# Antibody swaps against holo-[acyl-carrier-protein] synthase

The starting design is an antibody Fv set against holo-[acyl-carrier-protein] synthase from Pleomorphochaeta sp. All structures and binding effects here come from prediction, not laboratory tests.

Target: MNKIGVDIVNIERISKLNDYAIKRLFNKVEVDKANSITNEKSRVEFLAGRFAAKEALAKALGVGFTKLIPSEIVITNLDSGQPEIKIEGKTLDAYPNLEMQVSISHDYPCAVAVVLVEDLNGKS

Starting design: VH: EVQLVESGGGLVQPGGSLRLSCAASGFTFSDYYMHWVRQAPGKGLEWVASISPNNGDTSYADSVKGRFTISADTSKNTAYLQMNSLRAEDTAVYYCARDSHPITGLLILDVYFDYWGQGTLVTVSS VL: DIQMTQSPSSLSASVGDRVTITCRASQSIENYLAWYQQKPGKAPKLLIYSASKLYSGVPSRFSGSRSGTDFTLTISSLQPEDFATYYCQQFGGSQYFTFGQGTKVEIK

Computed backbone of the complex, before any changes:
């Protein structure tokens, strides 16, 4: 069964996060990538897109409460620039058989993400 | 019921070391950031350090960086504060406190401390 | 970094009085401010979070509000158990968590 989630994020709210909040919400891979972006506006847009993707995944899985840990939801880019979403740690233990697709877009003042998720655990 | 119980306080000389413990019960320990907050006699509150027991993510106040180490043992539901190179200005009651939000929440951008222990006194004096 | 200025440092009041305590942030912190009550020899207790939301089990005579960078804790009708020291706490900036210096509410 395929489920879809969508989330829209005001980029300005992300710009106000301190390092404590960022480490709590984002994976080290995402934090390291964000820190390599020298342009502040671009860095904030990057983080806003990842935040929206994590929220979109949570919405897609929504029925029954979930054990999603935001820093264990990892968004990276393929060589094409296309985003990819994976889970790790306790989050993967809770949802071991998900197949996920993500699309991210932003145009100030908003970032938006859509996540399509399928549970391959033989249930349908 | 949520309970936090600090221990390990005492009298120590400047330059000495001390380890504080915070035993937690009544909640899933690994789901919450834990914090140490201190209060010098007659003074206000000062945040010291934080840890996620889930992945070991830590943060420290500038006043204690390089001297204090926060840690957690999920098998004992206990957080620790290892305090080295102690100074007179470290004299305080040390509280452990639980973060108000589990690590499994999204879009929670505020942080506050909903449960506190009773505190343990550390005195650094010659 | 973010400085919190809490006022007054102390006040004297009678049972039944309306009491107002203010914290001012040196820059915007949105509504990321909490209020705590601390009695002598006891740990702080959370009263208000997100500037204005009442924590579970806290009497409704406590309320919080925000106007820009000014935050107010109000006790609408002071009770004997409300004589304590009150602290605000912000989340933000490079030091992450900063408390106001406290306001002691004493019996007149």
């Amino acid at each position: 069964m395929n489920k879809i989630g969508v989330d829209i994020v005001n980029i300005e709210r992300i710009s106000k996060l301190n390092d404590y909040a960022i480490k709590r919400l984002f994976n080290k891979v995402e934090v390291d990538k964000a820190n390599s972006i020298t342009n502040e506006k671009s860095r904030v847009e990057f983080l806003a897109g990842r935040f929206a993707a994590k929220e979109a995944l949570a919405k897609a899985l929504g029925v029954g409460f979930t054990k999603l840990i935001p820093s264990e939801i990892v968004i990276t880019n393929l060589d094409s620039g296309q985003p990819e979403i994976k889970i790790e740690g306790k989050t993967l233990d809770a949802y071991p058989n998900l197949e996920m697709q993500v699309s991210i877009s932003h145009d100030y003042p908003c970032a938006v993400a859509v996540v399509l998720v399928e549970d391959l655990n033989g249930k349908s | 019921e949520v309970q936090l119980v600090e221990s390990g306080g005492g009298l120590v000389q400047p330059g000495g070391s001390l380890r504080l413990s915070c035993a937690a019960s009544g909640f899933t320990f690994s789901d919450y950031y834990m914090h140490w907050v201190r209060q010098a006699p007659g003074k206000g509150l000062e945040w010291v350090a934080s840890i996620s027991p889930n992945n070991g993510d830590t943060s420290y106040a500038d006043s204690v960086k390089g001297r204090f180490t926060i840690s957690a043992d999920t098998s004992k539901n206990t957080a620790y504060l290892q305090m080295n190179s102690l100074r007179a200005e470290d004299t305080a009651v040390y509280y452990c406190a639980r973060d108000s939000h589990p690590i499994t929440g999204l879009l929670i951008l505020d942080v506050y401390f909903d449960y506190w222990g009773q505190g343990t006194l550390v005195t650094v004096s010659s | 970094d973010i400085q919190m200025t809490q006022s007054p440092s102390s006040l004297s009041a009678s049972v039944g009085d309306r009491v107002t305590i203010t914290c001012r942030a040196s820059q915007s912190i949105e509504n990321y401010l909490a209020w705590y009550q601390q009695k002598p020899g006891k740990a702080p207790k959370l009263l208000i979070y997100s500037a204005s939301k009442l924590y579970s089990g806290v009497p409704s005579r406590f309320s919080g509000s925000r106007s820009g960078t000014d935050f107010t804790l109000t006790i609408s009708s002071l009770q004997p158990e409300d004589f304590a020291t009150y602290y605000c706490q912000q989340f933000g900036g490079s030091q992450y968590f900063t408390f106001g210096q406290g306001t002691k509410v004493e019996i007149k």

H: and L: mark heavy- and light-chain residues, numbered sequentially along each chain; unprefixed residues are the target's. CDR-H3 spans R24, helical F51–E55 and the L68–P70 stretch. CDR-H2 meets K23 and E72, while both chains surround Y20.

## H:N54Y + H:L109F

H:N54 in CDR-H2 hydrogen-bonds to E72; H:L109 in CDR-H3 touches L17. Would these swaps be a gain or a loss for binding?

A predicted gain, making this the running best. H:Y54 keeps the E72 bond, adds one to K90's backbone and lies against I69, E72 and K90. H:F109 reaches R13, L17 and F51. Both rings plausibly fill vacant space, though their contributions cannot be separated.

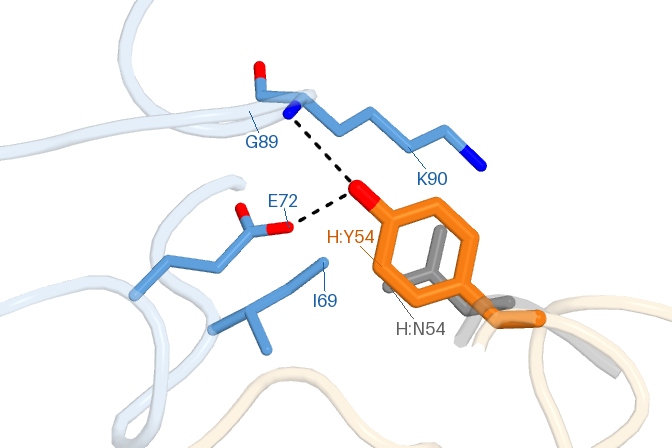
H:N54Y near I69, E72 and K90, with the old side chain gray, the new orange and target residues blue. Throughout, dashed lines are the polar contacts of just the one model drawn; the text counts only contacts that most of the models share.

## H:Y54W + L:F91I

H:Y54 bonds to E72 and K90; L:F91 in CDR-L3 rests on N18, Y20 and A21. Does this variant outperform the running best?

No, it is predicted to underperform badly. Tryptophan, lacking the hydroxyl, loses both bonds. L:I91 offers only a backbone bond to N18, and heavy-chain contacts with Y20 rearrange. Either swap could be responsible.

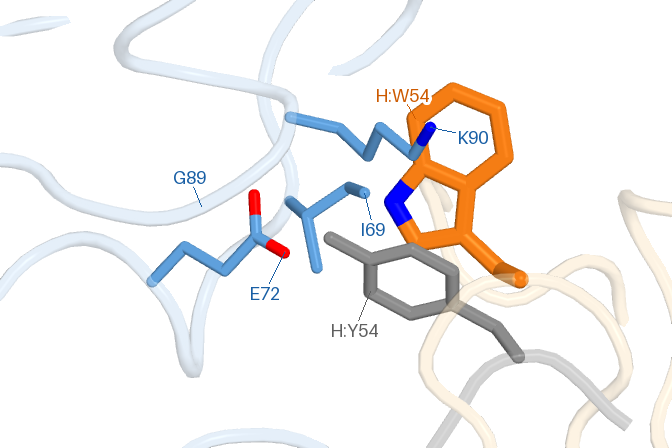
H:Y54W beside I69, E72 and K90.

## H:I103V + H:L106P

In CDR-H3, H:I103 touches I69, and H:L106 touches K54, E55, F65 and P70. Would this variant be preferred?

No, the running best is modelled to bind far better. Valine still meets I69, but proline retains only F65. Its short ring probably underfills the site and constrains the loop.

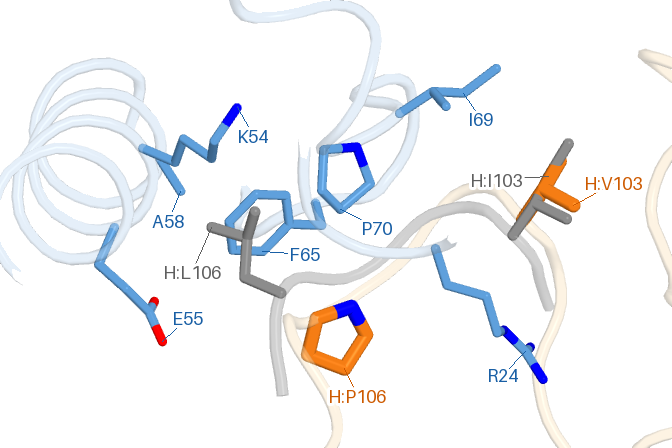
H:L106P and H:I103V with K54, E55, F65, I69 and P70.

## H:N55G + H:F109L

H:N55 in CDR-H2 has no lasting contact; H:F109 covers R13, L17 and F51. Suppose both are swapped: what happens to binding?

It would probably weaken greatly. Leucine misses F51, and H:Y33 and H:H35 release Y20. The missing ring may matter, but glycine, though also making no contact, could loosen CDR-H2.

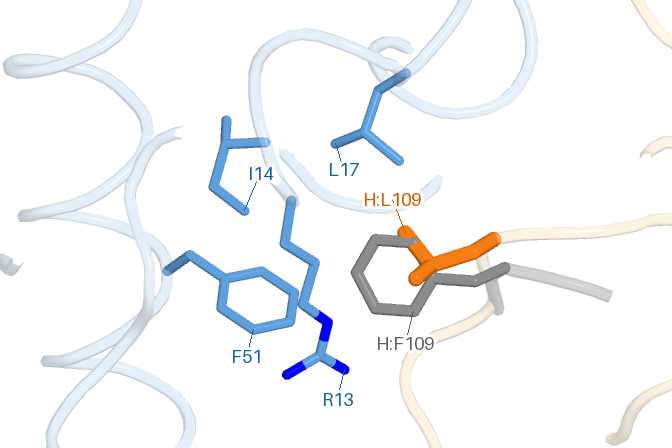
H:F109L near R13, L17 and F51.

## H:G105S + H:L106F

H:G105 bonds backbone to backbone with L68, while H:L106 lies against K54, E55, F65 and P70. Is this pair a gain or a loss?

A computed gain, and the new running best. Serine gives up that bond and merely brushes L25 and P70, but H:F106 contacts F51, K54, E55, A58, L68 and P70. The broad ring likely fills this hollow better, although neither swap is tested alone.

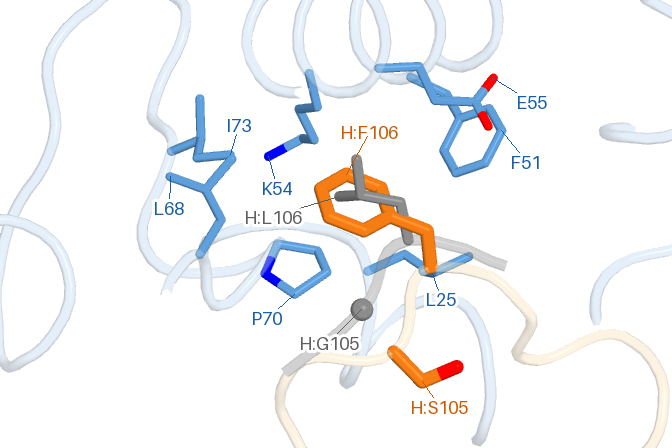
H:L106F and H:G105S among F51, K54, E55, L68 and P70.

## L:G92L + L:F97W

In CDR-L3, L:G92 grazes N18 and L:F97 leans on Y20. Is it correct that this variant beats the running best?

No, predicted performance is on par, so neither swap stays. Leucine only skims K16 and N18, and tryptophan still meets Y20. The added bulk apparently finds little to grip.

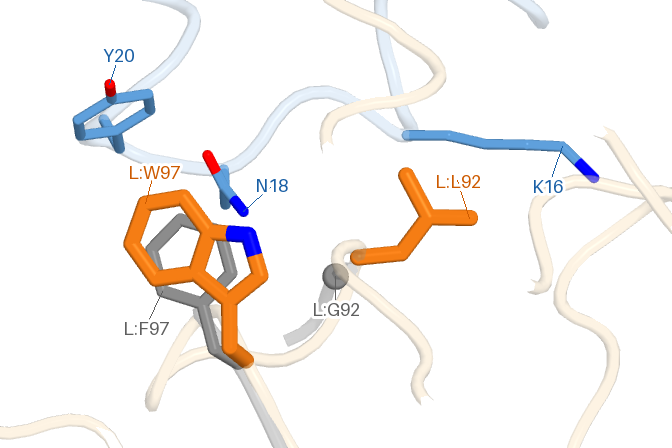
L:F97W and L:G92L near K16, N18 and Y20.

## L:E30V + L:Y96K

L:E30 in CDR-L1 forms a salt bridge with K16; L:Y96 in CDR-L3 covers N18, D19 and Y20. Would this variant be favored for engaging the target?

No, neither it nor the running best is expected to bind better. Valine rests against K16, while lysine pairs with D19 and touches Y20. One salt bridge may offset the other.

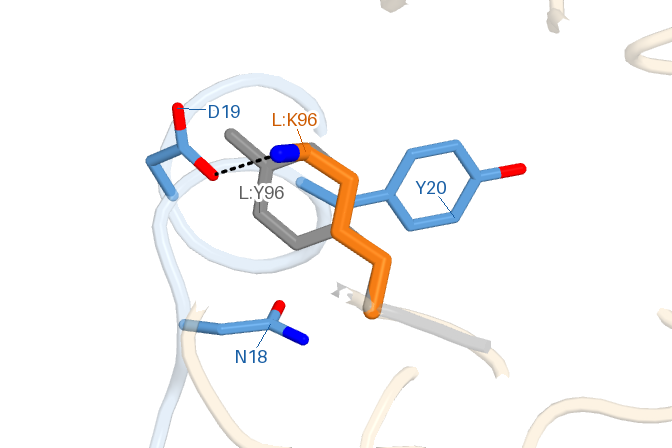
L:Y96K beside N18, D19 and Y20.

## H:S105Y + L:Y96F

H:S105 brushes L25 and P70; L:Y96 spans N18 to Y20. What would these swaps do to binding?

Probably little, so the running best stands. H:Y105 reaches T66 without evident benefit. L:F96 keeps the tyrosine's partners, suggesting that hydroxyl is dispensable.

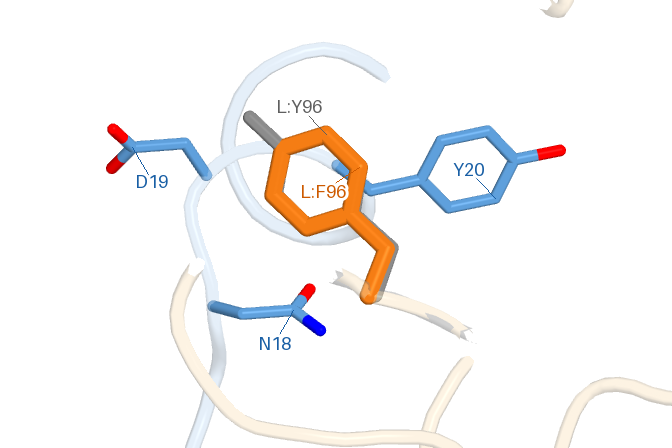
L:Y96F beside N18, D19 and Y20.

## H:S105N + H:F106N

H:S105 makes glancing contact, while H:F106 sits between the F51–A58 helix, L68 and P70. Would two asparagines be a gain or a loss?

A large predicted loss. H:N105 skims F65 and P70, and H:N106 only grazes F65. A small polar amide seems a poor substitute for a ring against this largely nonpolar surface.

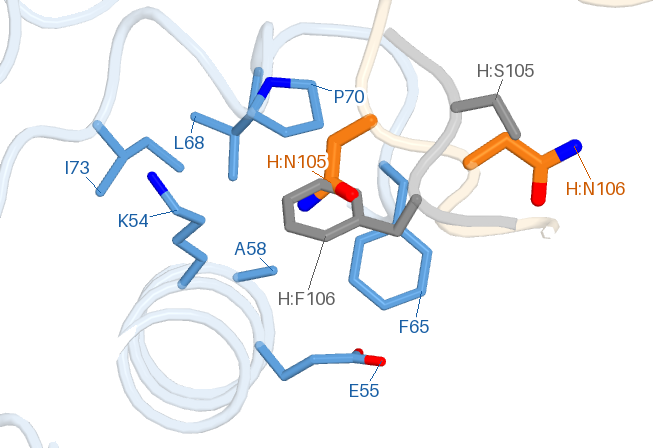
H:F106N and H:S105N near K54, E55, F65, L68 and P70.

## H:S30D + H:P102I

H:S30 in CDR-H1 just reaches K90, as H:P102 in CDR-H3 does R24. Does this variant outperform the running best?

No, it is computed to be level and is set aside. Both contacts remain marginal. Aspartate forms no salt bridge with K90, so a nearby opposite charge seems insufficient.

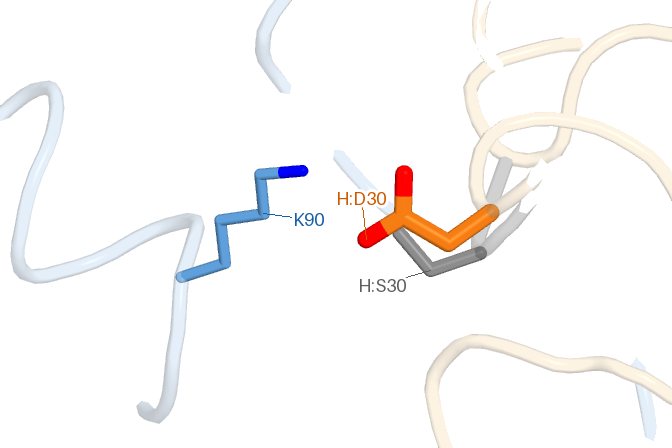
H:S30D near K90.

## H:I103V + H:F106M

H:I103 touches I69, and H:F106 occupies the hollow by F51 and P70. Would this variant be preferred?

No, the running best is predicted to bind better. Valine hardly reaches I69. Methionine gains L25 and F65 but loses A58 and L68. A flexible chain may fit less snugly than a ring, though valine could share the cost.

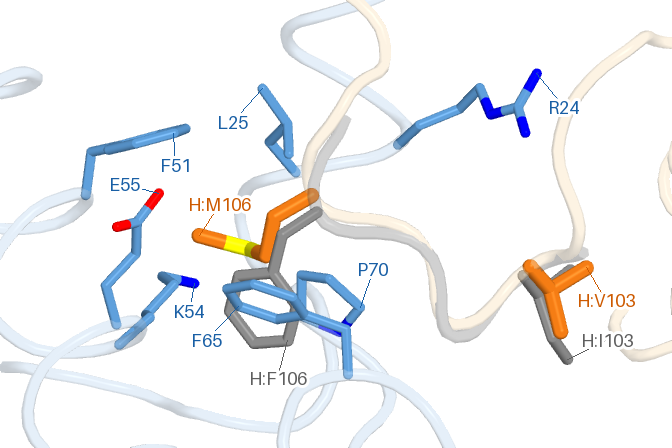
H:F106M and H:I103V with L25, F51, K54, F65 and P70.

## L:F91L + L:F97Y

L:F91 and L:F97 both flank Y20, the former also touching N18. Suppose both change: how does binding respond?

It would likely weaken sharply. L:Y97 stays on Y20, but L:L91 makes only a backbone bond to N18, and H:Y33 and H:H35 lose Y20. The resemblance to L:F91I suggests this position needs its ring.

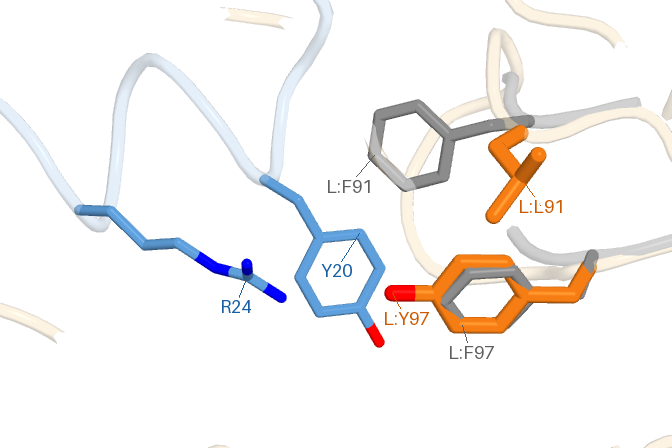
L:F91L and L:F97Y near Y20 and R24, with the old binder laid onto the new pose.

## H:Y54L + H:S105R

H:Y54 engages I69, E72 and K90; H:S105 lightly touches L25 and P70. Would these swaps bring a gain or a loss?

A large modelled loss. Leucine retains only I69, H:D31 loses its salt bridge to K90, and arginine makes only faint contacts. As with tryptophan, the missing hydrogen bonds are a plausible cause.

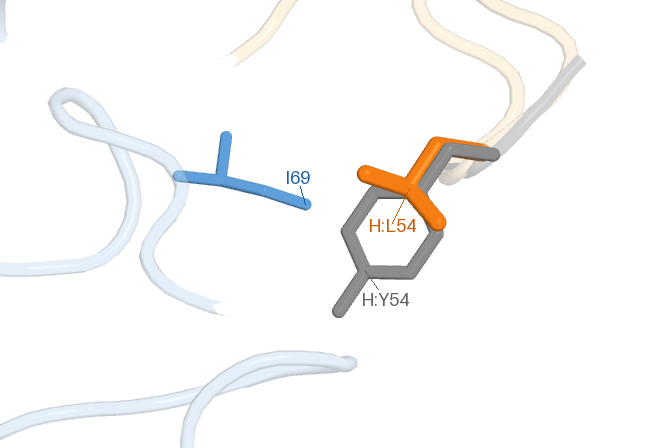
H:Y54L beside I69, with the old binder laid onto the new pose.

## H:H101Y + L:F97H

H:H101 in CDR-H3 bonds to R24 through its backbone; L:F97 rests on Y20. Is it correct that this variant binds better?

No, it is predicted to do far worse. Tyrosine preserves the backbone bond, but histidine loses steady target contact. Its smaller, more polar ring may support Y20 poorly.

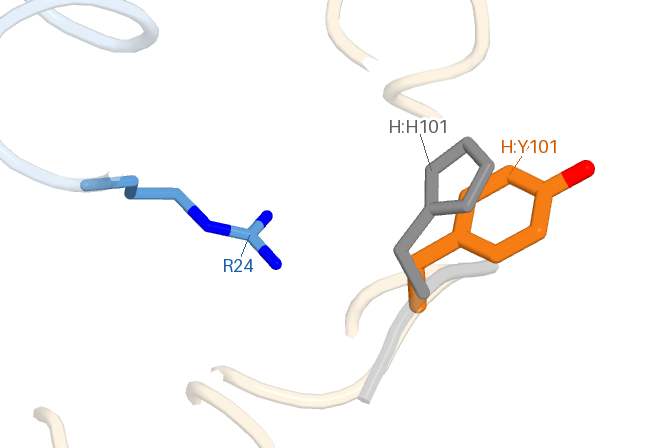
H:H101Y beside R24.

## H:D99S + H:F109Y

H:D99 in CDR-H3 bonds to Y20 and pairs with R24; H:F109 covers R13, L17 and F51. Would this variant be preferred?

No, the running best is expected to bind much better. Serine loses both polar links, and tyrosine only grazes R13. Removing the charge and bringing a hydroxyl to a greasy patch could each hurt.

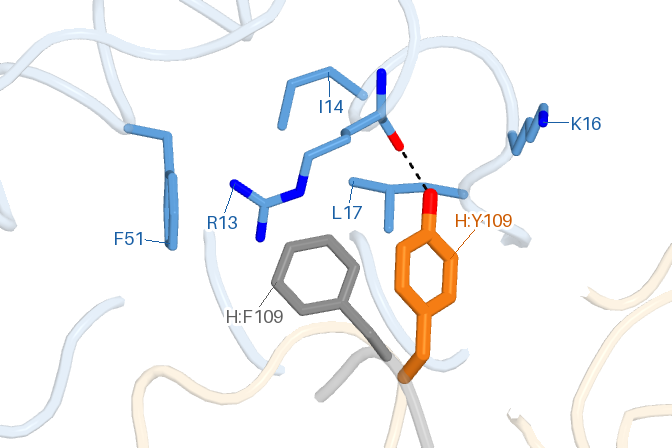
H:F109Y near R13, L17 and F51.

## What the target wants

The best design carries H:N54Y + H:G105S + H:L106F + H:L109F. It is predicted to bind far better than the start, with a confidently modelled interface.

Final design: VH: EVQLVESGGGLVQPGGSLRLSCAASGFTFSDYYMHWVRQAPGKGLEWVASISPYNGDTSYADSVKGRFTISADTSKNTAYLQMNSLRAEDTAVYYCARDSHPITSFLIFDVYFDYWGQGTLVTVSS VL: DIQMTQSPSSLSASVGDRVTITCRASQSIENYLAWYQQKPGKAPKLLIYSASKLYSGVPSRFSGSRSGTDFTLTISSLQPEDFATYYCQQFGGSQYFTFGQGTKVEIK

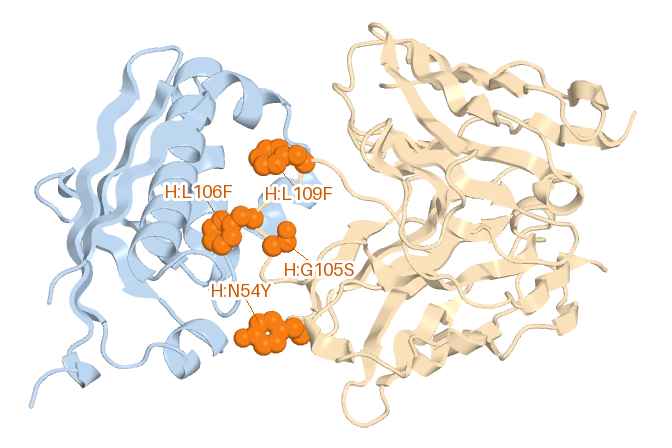
The whole final complex, target pale blue and binder pale orange, with changed side chains as orange spheres.

Although swaps came in pairs, the predictions favor phenylalanine at H:106 and H:109, on either side of F51, and tyrosine at H:54, combining packing with bonds to E72 and K90. They also favor enclosing Y20 with H:Y33, H:H35 and hydrophobic rings at L:91 and L:97, and meeting R24 with acidic H:D99.

H:30, H:102, L:30, L:92 and L:96 appear more tolerant. The predictions argue against small or polar residues at H:106, losing the hydroxyl at H:54, adding one at H:109, and aliphatic replacements at L:91.